The target is the methylaspartate mutase S chain from Actinomycetes.

Target sequence: MLMNPVNAAVAPRGRTILLSSVSSDSHTWNLVFLQLLLEETGHRVINLGACVADELLVQECSAIRPDLVVISTVNGHGQVDGLRLIRKLRSEPETRDTPVVIGGKLGITGGAEADDRARRLVSAGFSAVFQDDAEPTEIGRFLASLDHPAPRHPVATS

Starting minibinder sequence: SRLEELREFRKLFEEMDELLQEFFEAVRKGDLSKAEEVYEEIIEFHKEVERKSKNSFSEPSVIRIIRKFVKEMKKFLEKVKGIIEEMRNQ

All structures and outcomes described here are predictions from a structural model, plausible but never checked by measurement.

The first mutant carries Gln21Met and performs about as well in silico as the starting design. Gln21, in the binder's first helix, hydrogen bonds to target Ser26 and rests against the neighbouring loop residue His27. Methionine keeps the His27 contact but gives up the hydrogen bond, which suggests that this bond adds little. The starting design remains the current lead, the design on which each new mutant is built.

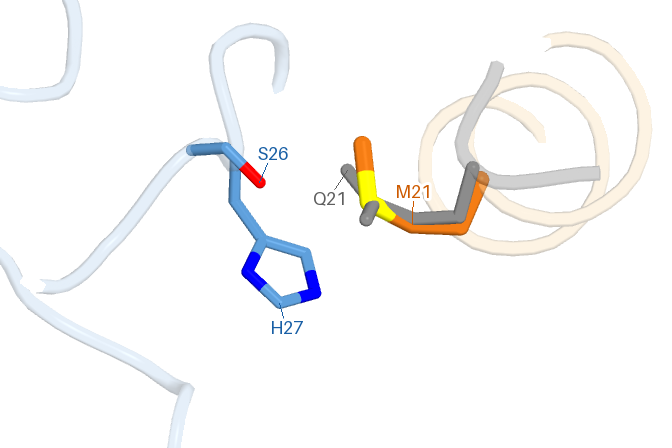
Gln21Met beside target Ser26 and His27, with the old side chain in gray, the new one in orange and target residues in blue. In every panel, a dashed line is a polar contact in that particular model; some don't hold up in repeat predictions, and the text doesn't count them.

Phe69Val, in the binder's third helix, underperforms the current lead by a wide margin. Phenylalanine lies against target Trp29, whereas with valine the model cannot place the binder reliably. Valine is much smaller, has no ring and is less at home in a helix, so the likely lesson is that this position needs a large nonpolar surface to meet the tryptophan. Phe69 stays.

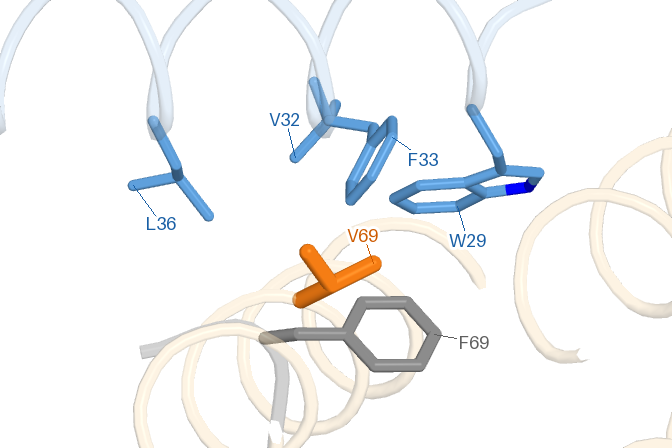
Phe69Val with target Trp29, Val32, Phe33 and Leu36.

With Ile65Arg, the design heavily underperforms in silico. Ile65 sits in the third helix and touches target Leu36, Leu37 and Glu40, but the arginine mutant yields no trustworthy complex. One might expect arginine to pair with the glutamate. However, the leucines make this a largely greasy patch, and forcing a long, charged side chain into it probably costs more than a salt bridge could repay. The change is dropped.

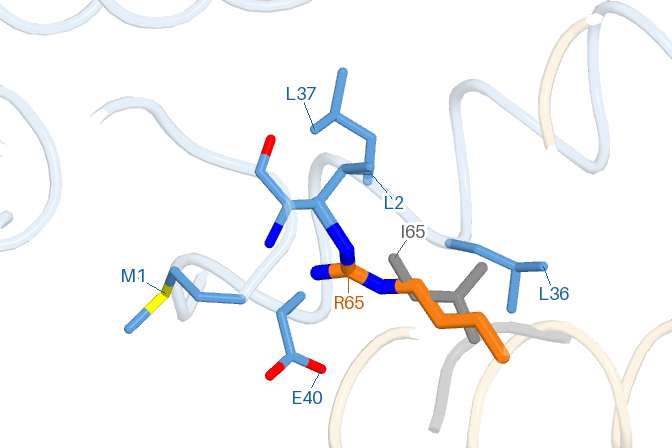
Ile65Arg shown with target residues including Leu36, Leu37 and Glu40.

Met16Val leaves the computed performance essentially unchanged. In the first helix, both the original methionine and the shorter, branched valine lean on target Trp29. It seems that either nonpolar side chain can supply this contact, and that methionine's extra reach is unnecessary. With nothing gained, the current lead keeps Met16.

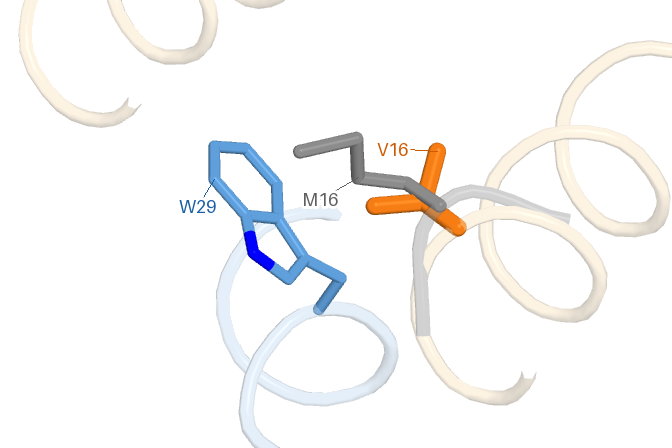
Met16Val next to target Trp29.

The Glu72Asp mutant underperforms badly in silico. Glu72, in the third helix, lies against target Trp29, and once it becomes aspartate the binder's placement is uncertain. The two residues carry the same charge and differ by a single methylene group. This points to length as the useful property, since the carbon stretch of a charged side chain can pack against an aromatic ring. Aspartate's lower helix propensity may add to the penalty, and the change is not kept.

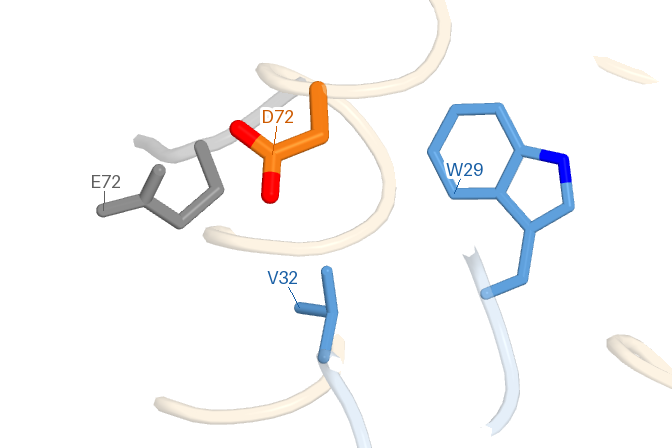
Glu72Asp with target Trp29 and Val32.

Met73Gln, one position along the same helix, underperforms the current lead. Methionine touches target Trp29, while the glutamine mutant gives no dependable arrangement from which to read new contacts. Glutamine is similar in length but ends in a polar amide, which may be a poor fit beside the tryptophan or within the binder's own packing. Met73 is retained.

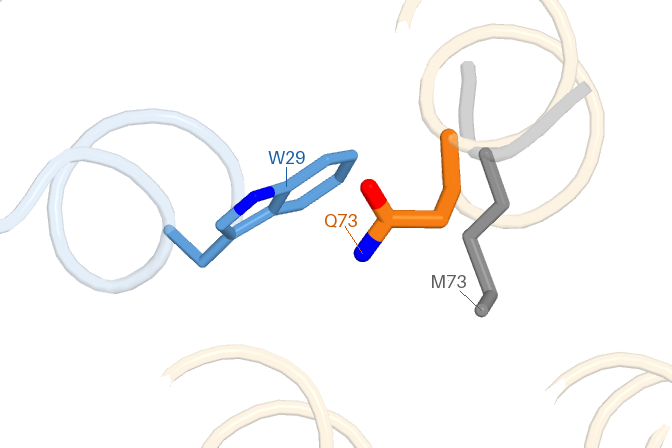
Met73Gln near target Trp29, with the mutant overlaid on the earlier design's pose.

Leu20Thr, in the first helix, outperforms the current lead in silico by a large margin. Leucine only grazes target Thr28 and Trp29. Threonine settles against Trp29 and also forms a hydrogen bond to it. Its compact side chain offers both a methyl and a hydroxyl group, which plausibly suits a partner that is mostly nonpolar yet able to hydrogen bond. Notice that the smaller residue makes the fuller contact here. This mutant becomes the current lead, and Thr20 is carried forward.

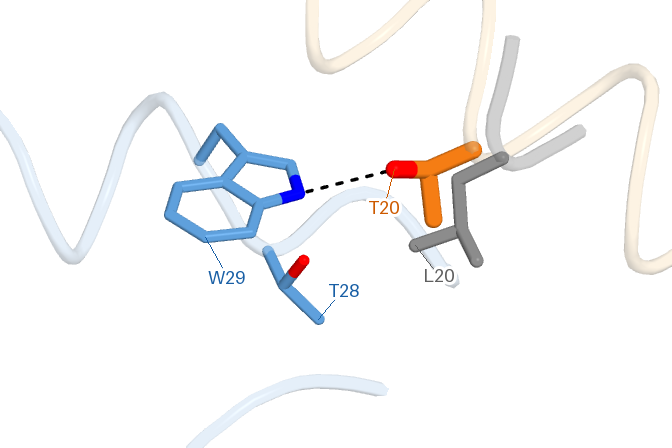
Leu20Thr beside target Thr28 and Trp29.

Against this new lead, Phe13Leu underperforms. Phe13 projects from the first helix to meet target Trp29, Val32, Phe33 and Leu36. Leucine keeps Phe33 and picks up Asn30 but loses the others. Elsewhere, binder Leu6 now reaches target Phe33, and binder Phe69 reaches target Val32 and Leu36. These additions apparently do not make up for an aromatic ring large enough to extend to Trp29, so Phe13 stays.

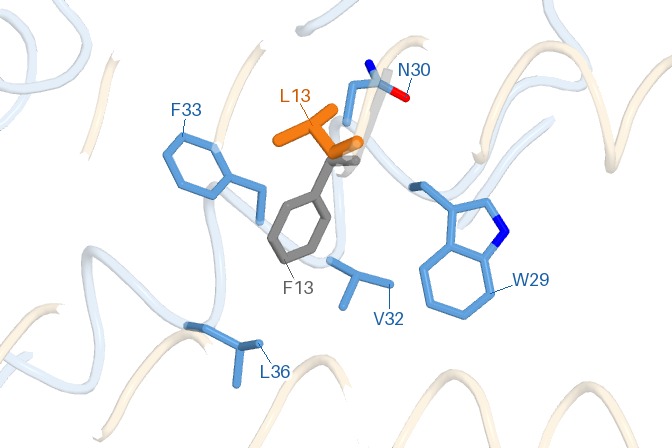
Phe13Leu among target Trp29, Asn30, Val32, Phe33 and Leu36.

The Leu6Trp mutant is on a par with the current lead in silico. Near the start of the first helix, Leu6 contacts target Leu37 and Pro136. Tryptophan holds on to Leu37 and exchanges Pro136 for Phe33. Swapping one nonpolar partner for another looks like an even trade despite the added bulk, and the lead keeps its leucine.

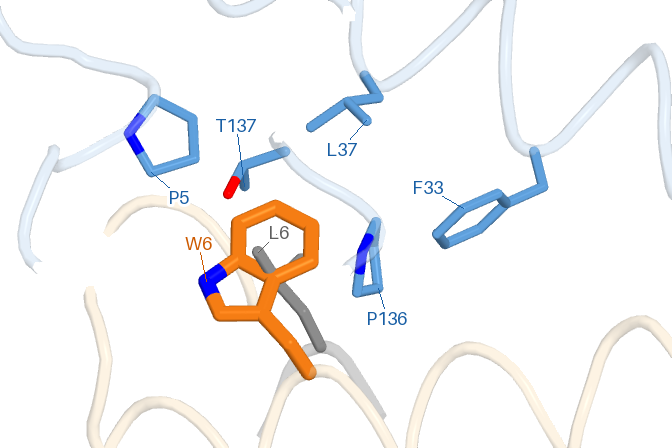
Leu6Trp with target residues including Phe33, Leu37 and Pro136.

Introducing Asp17Asn makes the design underperform. Asp17, in the first helix, touches target His27 and Trp29 and hydrogen bonds to the backbone of Thr28, Trp29 and Asn30, where a target loop turns into a helix. Asparagine retains only the packing and backbone bond with Trp29. Further off, binder Leu3 moves from target Glu135 and Pro136 to Thr137, binder Arg10 gains a bond to the backbone of target Asp132, and binder Phe13 loses target Leu36. The start of a helix exposes backbone NH groups, and a negatively charged carboxylate probably caps them better than a neutral amide can. Asp17 is kept.

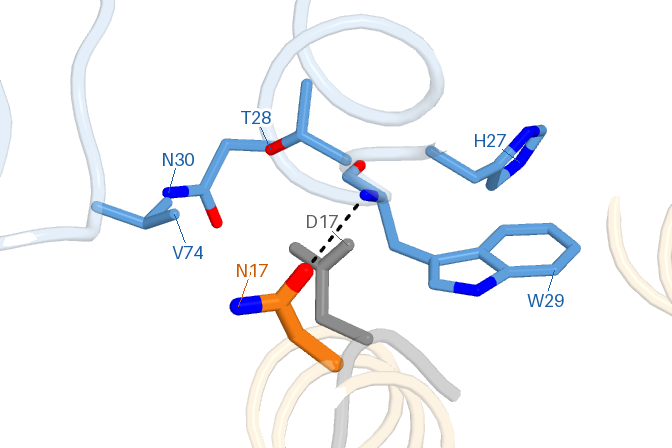
Asp17Asn shown with target residues including His27, Thr28, Trp29 and Asn30.

Phe69Glu underperforms the current lead severely in silico. The third-helix ring that rested on target Trp29 gives way to a carboxylate, and the model no longer settles on a convincing complex. Both a small nonpolar residue and a charged one have now fared poorly here. Together they support the inference that this site needs bulk and hydrophobic character at once, which the retained phenylalanine provides.

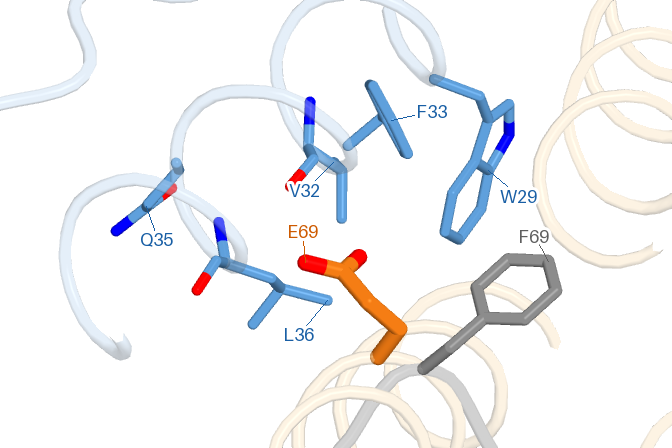
Phe69Glu superimposed on the earlier design's pose, with target Trp29, Val32, Phe33, Gln35 and Leu36.

A mutant bearing Lys68Met greatly underperforms. In the current lead, this third-helix lysine lies against target Leu36, and methionine does the same. The only contact lost is a distant one, between binder Leu3 and target Pro136, so the contacts do not explain a drop of this size. Lys68 does form a salt bridge with target Glu40 in the starting design, hinting that its charge may matter. The lysine stays.

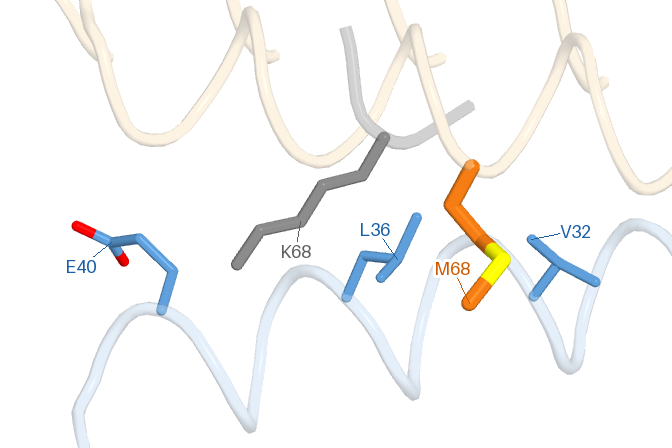
Lys68Met with target Val32, Leu36 and Glu40.

Phe76Asp, further along the third helix, underperforms in silico. Both side chains touch target Trp29, but in the mutant binder Thr20 no longer packs against that tryptophan, and binder Leu3 parts from target Glu135. A small charged group is presumably a poorer neighbour for the indole than a phenyl ring, even though it remains in contact. The change is set aside.

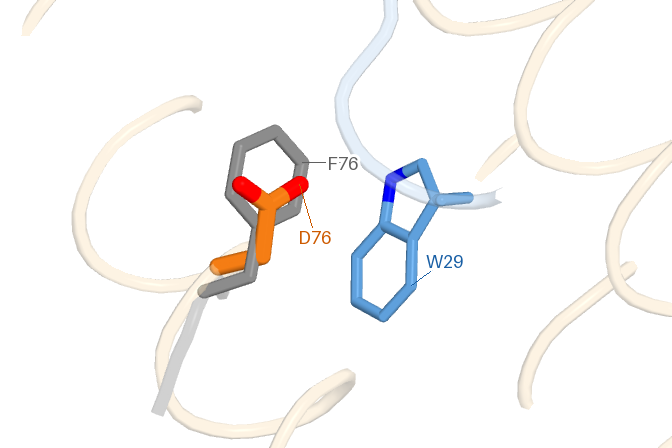
Phe76Asp next to target Trp29.

With Glu72Lys, the mutant outperforms the current lead in silico. In the lead, Glu72 touches target Trp29 and Val32. Lysine keeps both and extends to target Leu36, although binder Met73 loses touch with Trp29. Recall that shortening this side chain to aspartate is very costly. The series suggests that a longer carbon chain covers this nonpolar face better, though the reversal of charge could also contribute. Lys72 joins Thr20 in the current lead.

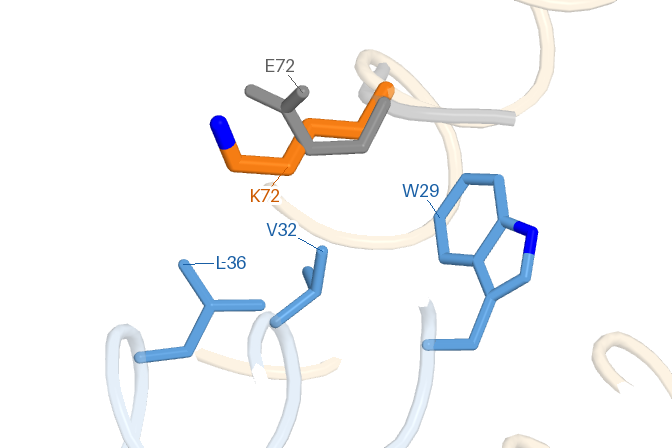
Glu72Lys beside target Trp29, Val32 and Leu36.

Phe13Trp roughly matches the updated lead. Like phenylalanine, tryptophan contacts target Trp29 and Phe33, but it trades Val32 and Leu36 for Asn30. Binder Leu6 gains target Phe33. Meanwhile binder Arg10 leaves target Phe33 and the Ala134 backbone for a salt bridge and a backbone hydrogen bond with target Asp132. Leucine at position 13 loses Trp29 and underperforms, so an aromatic ring spanning target Trp29 and Phe33 may be what counts. Phe13 remains in place.

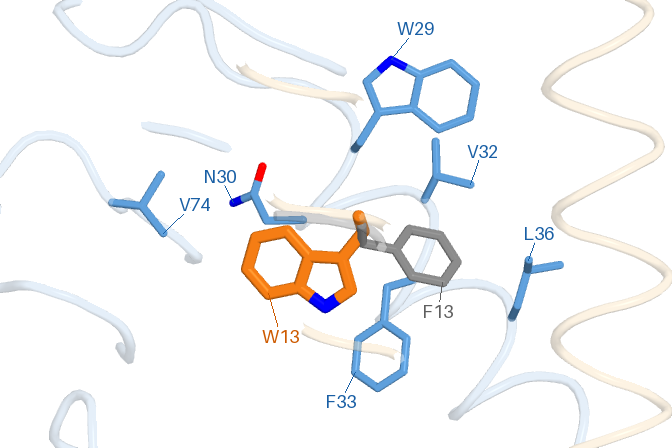
Phe13Trp among target residues including Trp29, Asn30, Val32, Phe33 and Leu36.

In silico, the Asp17Gln mutant underperforms the current lead. Glutamine preserves aspartate's packing against target His27 and Trp29 and its bonds to the Thr28 and Trp29 backbone. It misses the backbone of Asn30, however, and binder Gln21 loses a hydrogen bond to target Ser26. Neither amide tried at position 17 equals aspartate, which strengthens the case that a short, charged acceptor suits the start of this target helix. The lead keeps Asp17.

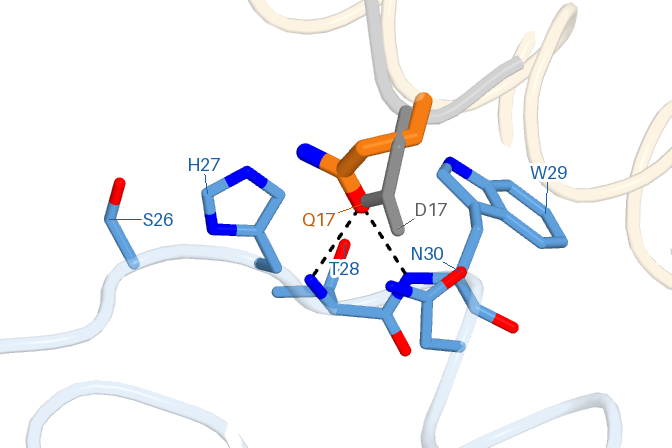
Asp17Gln with target Ser26, His27, Thr28, Trp29 and Asn30.

Phe9Leu, in the first helix, outperforms the current lead in silico. Leucine rests on target Phe33 just as phenylalanine does, and the only other difference is that binder Ser61 no longer touches target Glu40. The contacts offer no clear reason for the gain, although leucine may fit the space more easily or favor the helix more strongly. The change is carried forward.

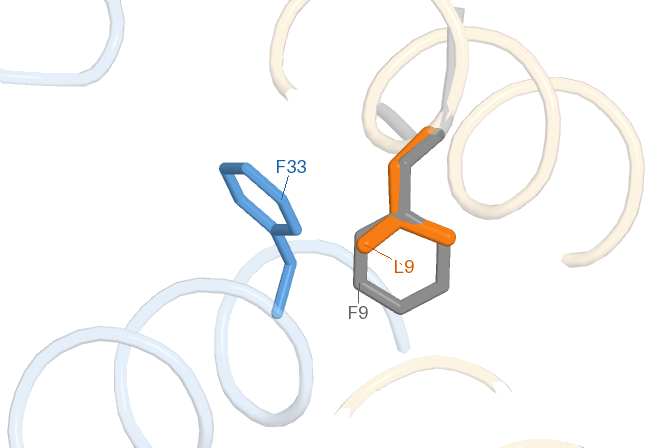
Phe9Leu beside target Phe33.

The best design overall combines Phe9Leu, Leu20Thr and Glu72Lys. It far outperforms the starting design in silico, and its interface is predicted with confidence.

Final sequence: SRLEELRELRKLFEEMDELTQEFFEAVRKGDLSKAEEVYEEIIEFHKEVERKSKNSFSEPSVIRIIRKFVKKMKKFLEKVKGIIEEMRNQ

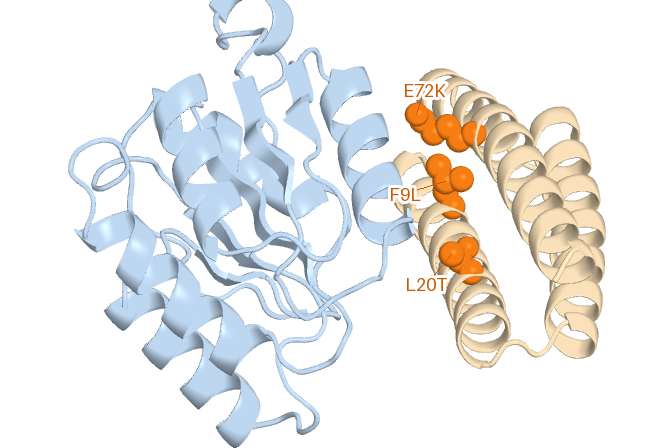
The whole final complex, with the target in pale blue, the binder in pale orange and the side chains that differ from the start as orange spheres.

For this target, the predictions favor a binder whose first and third helices surround Trp29 and cover the adjoining nonpolar face of Val32, Phe33, Leu36 and Leu37. On the binder, that means an aromatic ring at position 13, phenylalanine at 69 and 76, and nonpolar side chains such as Ile65 and Met73. Lysine is preferred at 68, where it can pair with target Glu40, and at 72, where its long chain lies across the nonpolar face. Leucine is favored over phenylalanine at 9. The polar positions that appear to matter most call for short side chains: aspartate at 17 to bond with the target backbone from Thr28 to Asn30, and threonine at 20 to bond with target Trp29. Binder positions 6, 16 and 21 each tolerate the one alternative tried.

The predictions argue against putting charged or polar groups at binder positions 65, 69, 73 and 76, and against shrinking the side chains at 13, 69 and 72. They also disfavor exchanging the charge of Asp17 or Lys68 for a neutral residue, even one of much the same shape.